Q: The target is a SnoaL-like domain-containing protein, and the binder is a nanobody.

Target sequence: MRSAYRIVSDHYAASSRGDLAGMLADMDERTEWTEMAGFPLAGTYVGAAAIGAGVFQALQRDWEGFRVEIERLIDGGDSVIAVGRYAATHRRSGKSFEARVAHVWTVEDGRIRRFEQFCDTLLVDRATR

Starting nanobody: QVQLQESGGGLVQPGGSLRLSCAASGFTSSDPFSNWVRQAPGEGREWVSSIFWDTGITYYADSVKGRFTIARDNVKNTLYLLMDSLKSDDTAVYYCARLTVDRGGGGRYTMSWGQGTQVTVSS

Computed backbone of the complex, before any changes:
């Protein structure tokens, strides 16, 4: 069974190559994915299908080149904290942003159980205007 | 509770057209994400097309671009898939799937699925 650190690392590797199936591979119908209040997609998405459509495909809809660049992963056993930055260009406004981000992951029985996003939503919001 | 019902499937000759419908009832959010997904015999499920209900922005799998059109009707709360230039490898059960949110439950988003409708393109 892969560690939580490896599971999260594999998720970000899939993300960096645009591999949607790989990004969802360790999720199931119980996974809860929370986008921070103030972020355009704010809310909690339950299940891999809702996460794929409501978060990953929605980001592709609204942003050109939306990416997360991870600066460090902090191994907390069953929890992992990723620190990095977002970067993207908003398709409608044409404006670009870069914002610091932290992600908190919880893994249980080799599956992603919970994800929580924390970021500078002001910079993101300004880019949508 | 969101309930989804597909219709409009059937038998069609290659090069023909069909319009699939998916009627929805129950609660729907102001920003639902709606999908068509298909499953051919002996294959896994394949994403076909998506639309954001509020903005009308659409996405298509490469295999259907230029032939299929996803649309919605806000008044009837109905999702459509207009399929033109059908080929034998479009034969599948087509499902609609709609992202829904329970506003009273703190903004929780889940995917609701229909029962599917059979499309058969005879060669």
């Amino acid at each position: 069974m892969r560690s939580a650190y490896r599971i999260v690392s594999d998720h970000y590797a899939a993300s960096s190559r645009g591999d949607l199936a790989g990004m969802l591979a360790d999720m199931d119908e119980r996974t809860e994915w929370t986008e921070m209040a103030g972020f355009p997609l704010a809310g909690t998405y339950v299940g891999a299908a809702a996460i794929g459509a409501g978060v990953f495909q929605a980001l592709q809809r609204d942003w050109e080149g939306f990416r997360v660049e991870i600066e460090r992963l902090i191994d907390g056993g069953d929890s992992v904290i990723a620190v990095g930055r977002y970067a993207a260009t908003h398709r409608r406004s044409g404006k670009s942003f870069e914002a610091r981000v932290a992600h908190v992951w919880t893994v249980e029985d080799g599956r992603i159980r919970r994800f929580e996003q924390f970021c500078d939503t002001l910079l993101v919001d300004r880019a949508t205007r | 509770q969101v309930q989804l019902q597909e219709s409009g499937g059937g038998l069609v000759q290659p090069g023909g057209s069909l319009r699939l419908s998916c009627a929805a009832s129950g609660f729907t959010s102001s920003d639902p994400f709606s999908n068509w997904v298909r499953q051919a015999p002996g294959e896994g499920r394949e994403w076909v097309s998506s639309i954001f209900w509020d903005t009308g922005i659409t996405y298509y799998a490469d295999s259907v671009k230029g032939r299929f059109t996803i649309a919605r009707d806000n008044v009837k709360n109905t999702l459509y898939l207009l399929m033109d230039s059908l080929k034998s490898d479009d034969t599948a059960v087509y499902y609609c799937a709609r992202l829904t949110v329970d506003r009273g439950g703190g903004g929780r988003y889940t995917m609701s699925w229909g029962q599917g409708t059979q499309v058969t393109v005879s060669s």

What does the site look like?

A: It joins a strand region, including target E32 and G43 to V46, to a helical surface running from target A49 to R61. The nanobody's CDR3 pairs with the strand, while CDR1 and CDR2 meet the helical part. Numbering is sequential along each chain, not by an antibody scheme. All structures and outcomes here are computed, so stronger or weaker binding describes predicted interface quality, untested by experiment.

Q: What do F52N and Y59R in CDR2 do?

A: They are predicted to weaken binding. Binder F52 lies against target A58 and R61, and binder Y59 grazes target Q57, Q60 and R61. The mutant cannot be placed reliably, so lost aromatic packing is only a plausible cause.

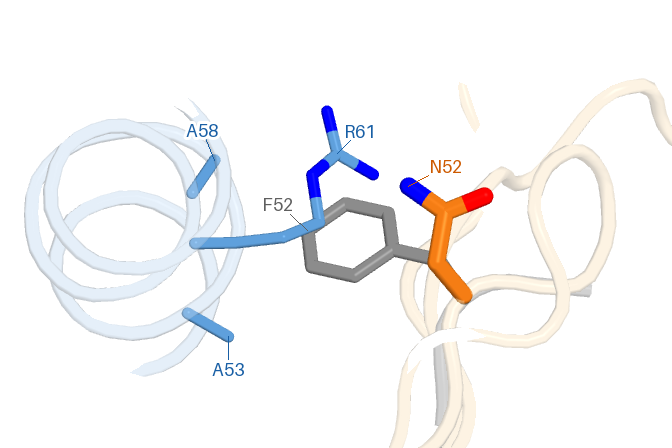
F52N laid onto the earlier pose, with the old side chain gray, the new one orange, and target A53, A58 and R61 blue. Dashes in these pictures mark polar contacts in a single prediction; the text counts only contacts that most of the models share.

Q: And Y59H with T110L in CDR3?

A: This pair is also predicted to weaken binding. It changes the light contact at binder Y59 and the threonine resting on target V46. No dependable pose emerges, and neither mutation can be blamed alone.

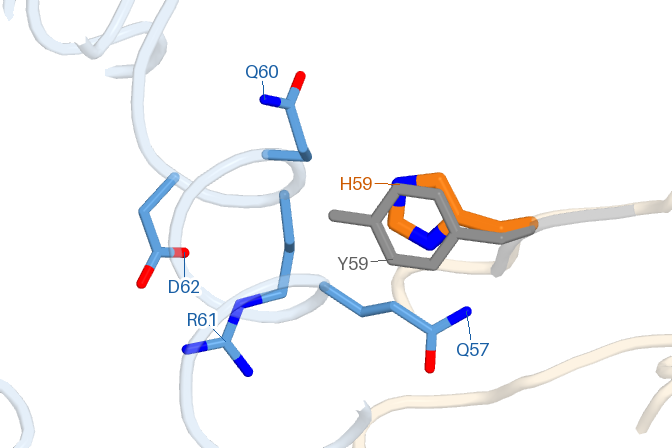
Y59H laid onto the earlier pose, near target Q57, Q60, R61 and D62.

Q: What about T55D in CDR2 with G107N in CDR3?

A: Together they are predicted to strengthen binding, and this mutant becomes the best design so far. The contacts hardly change: binder residue 55 still skims target R61, and binder residue 107 keeps its backbone hydrogen bond to target T44. An acid near the arginine may add attraction, but that is an inference.

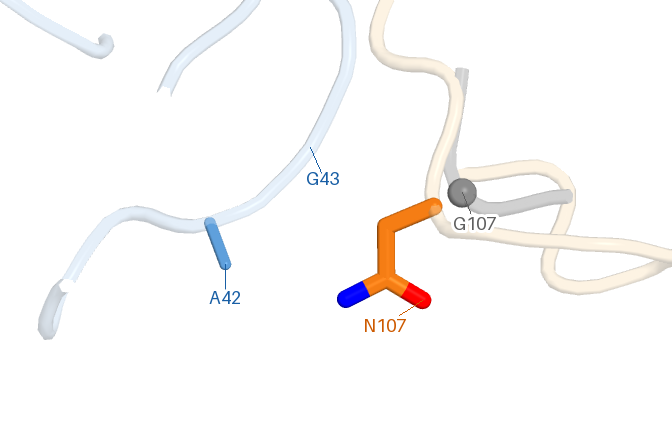
G107N beside target A42 and G43.

Q: How do Y109N and T110S in CDR3 fare?

A: Binding is predicted to weaken. Binder Y109 forms backbone hydrogen bonds with target T44 and V46 and leans on target Y45, while binder T110 touches target V46. The smaller polar replacements may cover the strand less well, though the mutant's placement is uncertain.

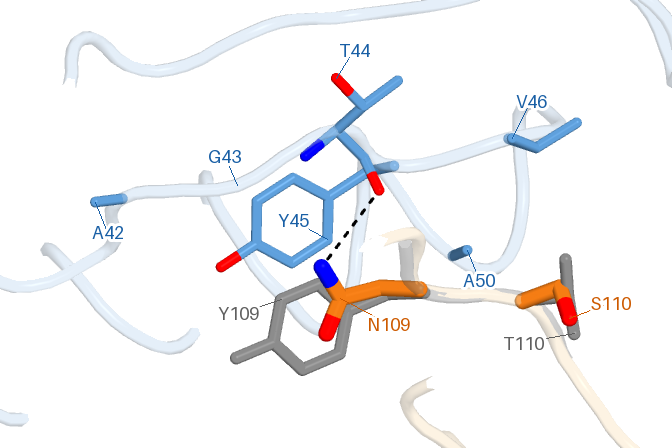
Y109N and T110S along target A42 to V46 and A50.

Q: What if T110S is paired with Y109Q?

A: That is predicted to weaken binding greatly, again without a trustworthy pose. Glutamine is longer than asparagine but likewise lacks a ring to lay against target Y45. The contacts do not explain why the loss is larger.

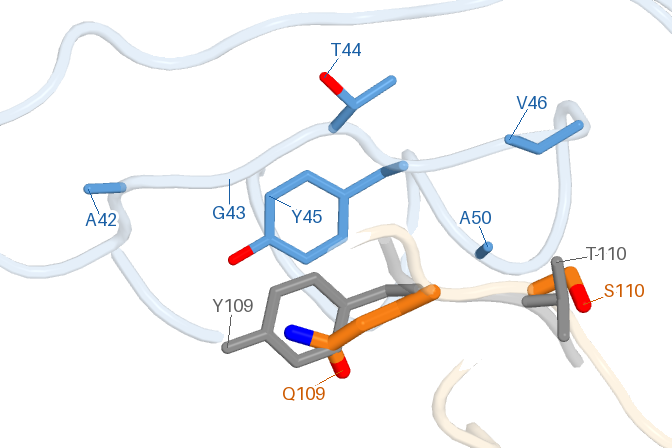
Y109Q and T110S along target A42 to V46 and A50.

Q: What comes of N107G and M111A, both in CDR3?

A: They are predicted to weaken binding sharply. Binder N107 pairs with the backbone of target T44, and binder M111 covers target A49 and A50. Alanine probably reaches that hydrophobic patch poorly, but there is no reliable pose to confirm it.

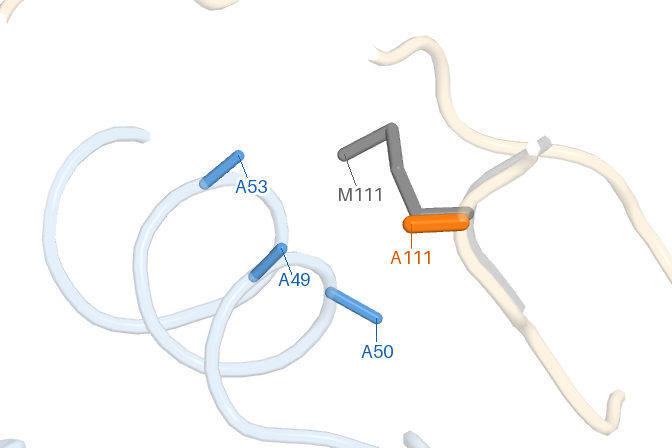
M111A facing target A49, A50 and A53.

Q: And F33A in CDR1 with F52Q?

A: Predicted binding stays about the same, and the pair is not kept. Binder residue 33 loses its contact with target A53. Binder Q52 gives up target A58 but still lies against target R61 and adds a hydrogen bond to it, while binder I57 stops packing on that arginine. The new bond may offset the losses.

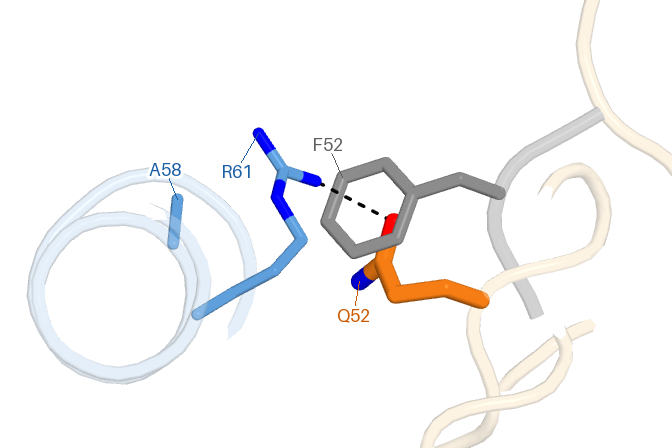
F52Q near target A58 and R61.

Q: What does R108Y in CDR3 do alone?

A: It is predicted to weaken binding severely. Binder R108 makes a salt bridge with target E32 and rests on target V46. Tyrosine cannot supply the positive charge, a likely reason for the loss, although its own contacts cannot be assigned with confidence.

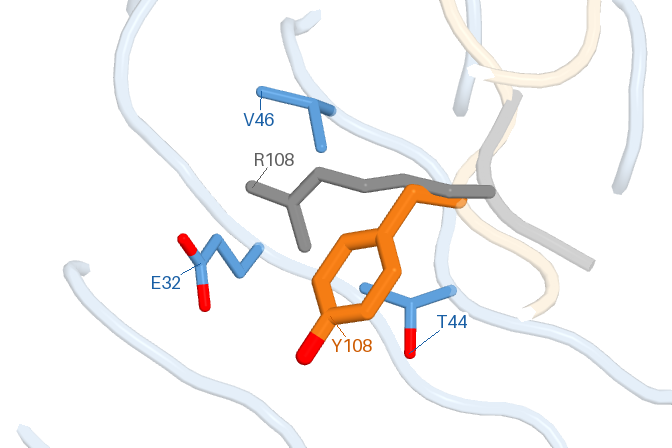
R108Y with target E32, T44 and V46.

Q: How about F33V with G105R in CDR3?

A: These are predicted to strengthen binding greatly, and both join the best design so far. Binder V33 keeps the contact with target A53, while binder residue 105 has no lasting contact before or after. Elsewhere, binder F52 gains packing on target Q57, and binder Y59 on target Q60. The smaller valine may let CDR2 settle closer, but a contribution from the arginine cannot be excluded.

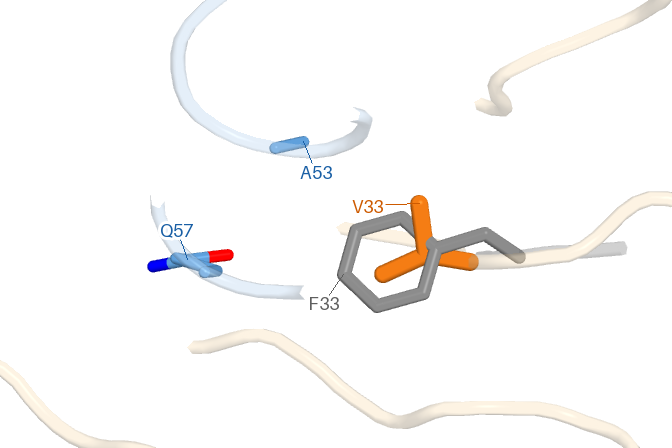
F33V beside target A53 and Q57.

Q: What happens with D31T in CDR1?

A: It is predicted to strengthen binding and is carried forward. Neither aspartate nor threonine touches the target consistently here, so the contacts do not explain the gain.

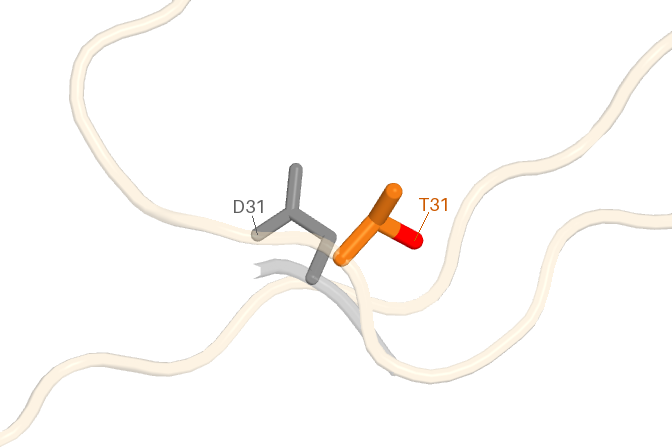
D31T, with no target residue close enough to be drawn.

Q: And D54Y with Y59N in CDR2?

A: The pair is predicted to weaken binding. In the best design so far, binder D54 forms a salt bridge with target R61, and binder Y59 lies against target Q60 and R61. Neither replacement holds a steady contact, and the nanobody's framework W113 also loses its contact with target A49. Lost charge pairing and lost packing could both contribute.

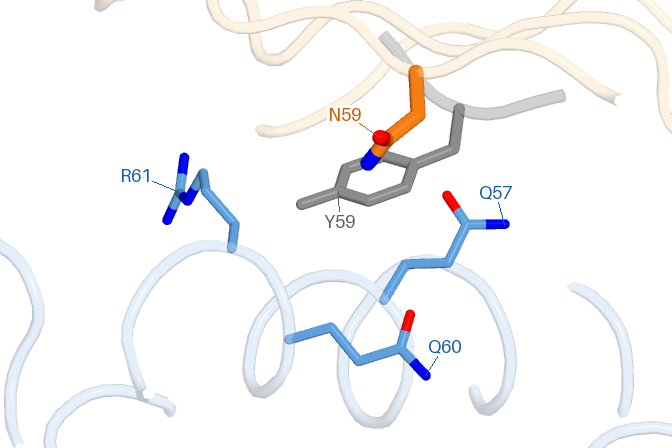
Y59N near target Q57, Q60 and R61.

Q: What do S50E and F52Y do in that loop?

A: They are predicted to weaken binding substantially. Binder S50 hydrogen-bonds to target Q57, which the glutamate only brushes. Binder F52 covers target Q57, A58 and R61, but the tyrosine retains only the arginine. Binder V33, I57 and Y59 also lose packing, suggesting that the larger side chains disturb the fit along the helix.

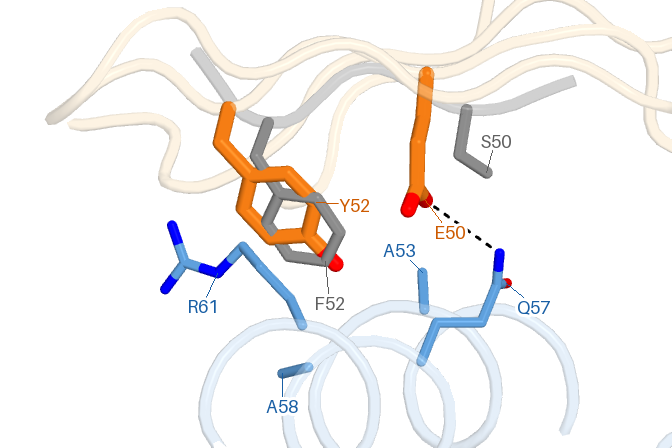
F52Y and S50E with target A53, Q57, A58 and R61.

Q: What about T110H?

A: It leaves predicted binding essentially unchanged, so threonine stays. Where threonine sits against target V46, histidine only grazes target V46 and A50. Binder R108 gains contact with target T44, which may compensate.

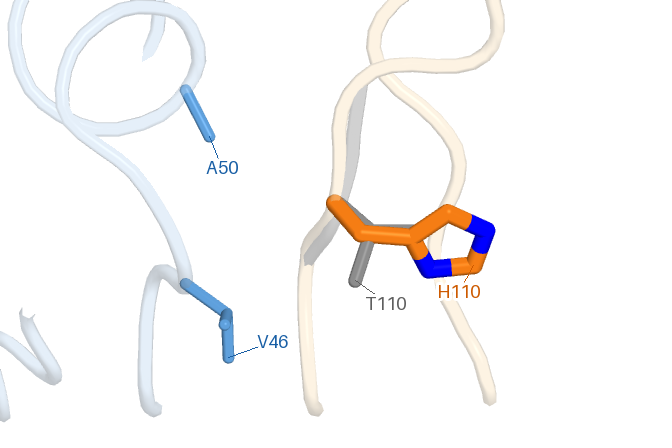
T110H near target V46 and A50.

Q: And F52Y by itself?

A: Binding is predicted to weaken. Tyrosine keeps the packing on target Q57, A58 and R61, and adds hydrogen bonds to target Q57 and the backbone of target A53 and A58. These contacts alone do not explain the loss. Burying a hydroxyl means stripping away its water, which may cost more than the new bonds return.

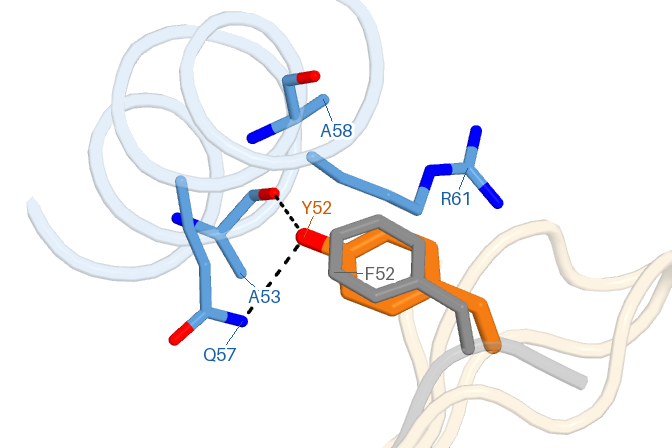
F52Y among target A53, Q57, A58 and R61.

Q: How does the mutant with Y109V and M111Y fare?

A: Those mutations are predicted to weaken binding markedly. Binder V109 keeps the backbone pairing and touches target T44 and Y45. Binder Y111 still covers target A49, adding a hydrogen bond to its backbone and contact with target A50. However, binder V33 loses its contact with target A53, so the new shapes may fit locally at a cost elsewhere.

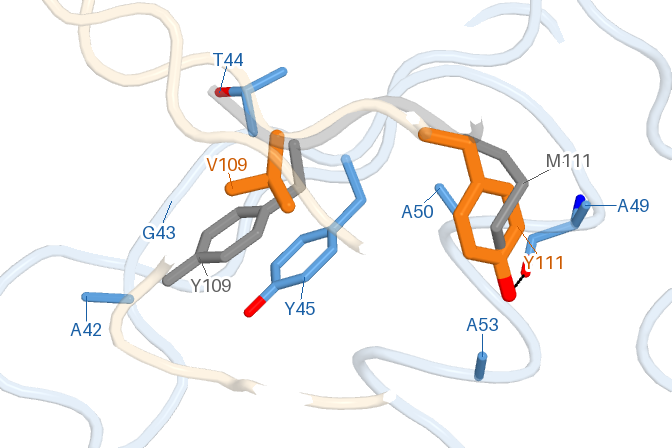
Y109V and M111Y with target A42 to Y45, A49, A50 and A53.

Q: What do N107G and M111A do on the best design so far, now that it has changed?

A: Once more they are predicted to weaken binding sharply. Glycine preserves the backbone bond to target T44, but alanine only skims target A49 and A50, where methionine packs on A49. This points toward lost hydrophobic contact, though glycine could also loosen the loop.

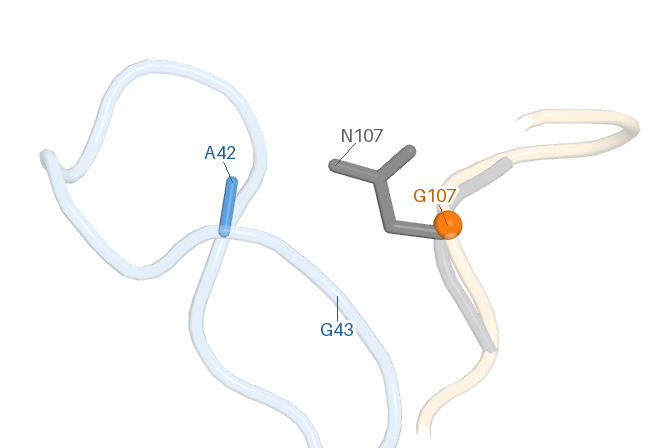
N107G beside target A42 and G43.

Q: And M111V alone?

A: It is predicted to weaken binding greatly, showing that this position matters by itself. Valine keeps contact with target A49 and adds target A50, and binder Y59 gains a hydrogen bond to the backbone of target R61, so the contacts offer no clear cause. Methionine's long, flexible chain may suit this surface better than a short, branched one.

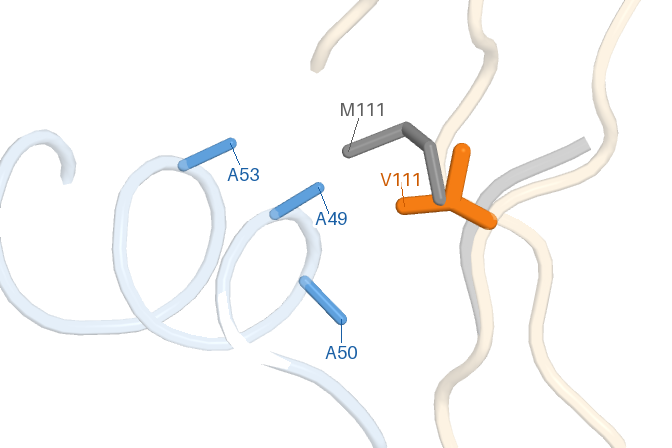
M111V facing target A49, A50 and A53.

Q: What about D55T with N107G?

A: Restoring these starting residues is predicted to weaken binding by a large margin. Binder D55 by now forms a salt bridge with target R61, which threonine hardly reaches, and binder D54 loses its bridge too. The backbone bond from binder residue 107 to target T44 survives. Lost charge pairing is the likelier cause, but the two mutations are not separated.

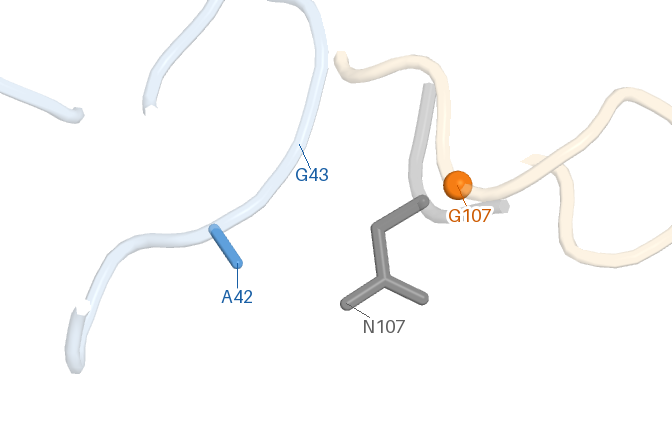
N107G near target A42 and G43.

Q: Which design is best overall?

A: The one carrying D31T, F33V, T55D, G105R and G107N. Together they are predicted to strengthen binding greatly over the start, and the interface is modelled with confidence.

Final sequence: QVQLQESGGGLVQPGGSLRLSCAASGFTSSTPVSNWVRQAPGEGREWVSSIFWDDGITYYADSVKGRFTIARDNVKNTLYLLMDSLKSDDTAVYYCARLTVDRGRGNRYTMSWGQGTQVTVSS

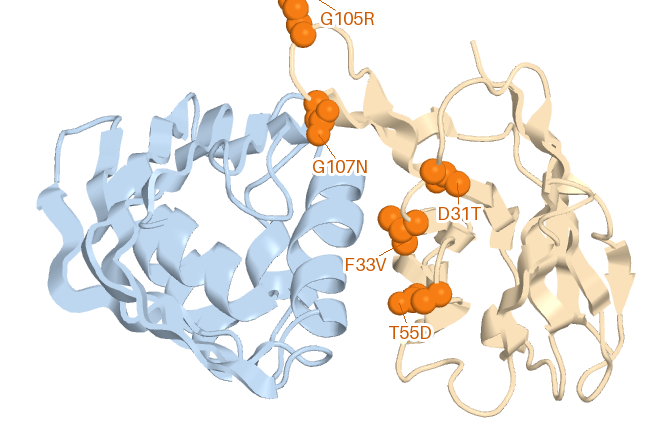
The final complex, with the target pale blue, the binder pale orange, and side chains that differ from the start as orange spheres.

Q: What does this target want from a binder?

A: Along the strand, the predictions favor backbone pairing from binder residues 107 and 109 to target T44 and V46, with binder R108 opposite target E32 and binder Y109 against target Y45. They also favor methionine at binder position 111, over target A49.

Along the helix, they favor surrounding target R61 with the binder's acidic D54 and D55 and the packing of its F52, I57 and Y59. The best design also has the small, polar binder S50 at target Q57 and the compact binder V33 at target A53. Several of these preferences rest on paired mutations, while threonine at binder position 31 helps for no evident reason.

The predictions argue against removing the salt bridges, shortening binder M111, or adding a hydroxyl to binder F52. Extra hydrogen bonds or contacts are not enough by themselves to strengthen predicted binding.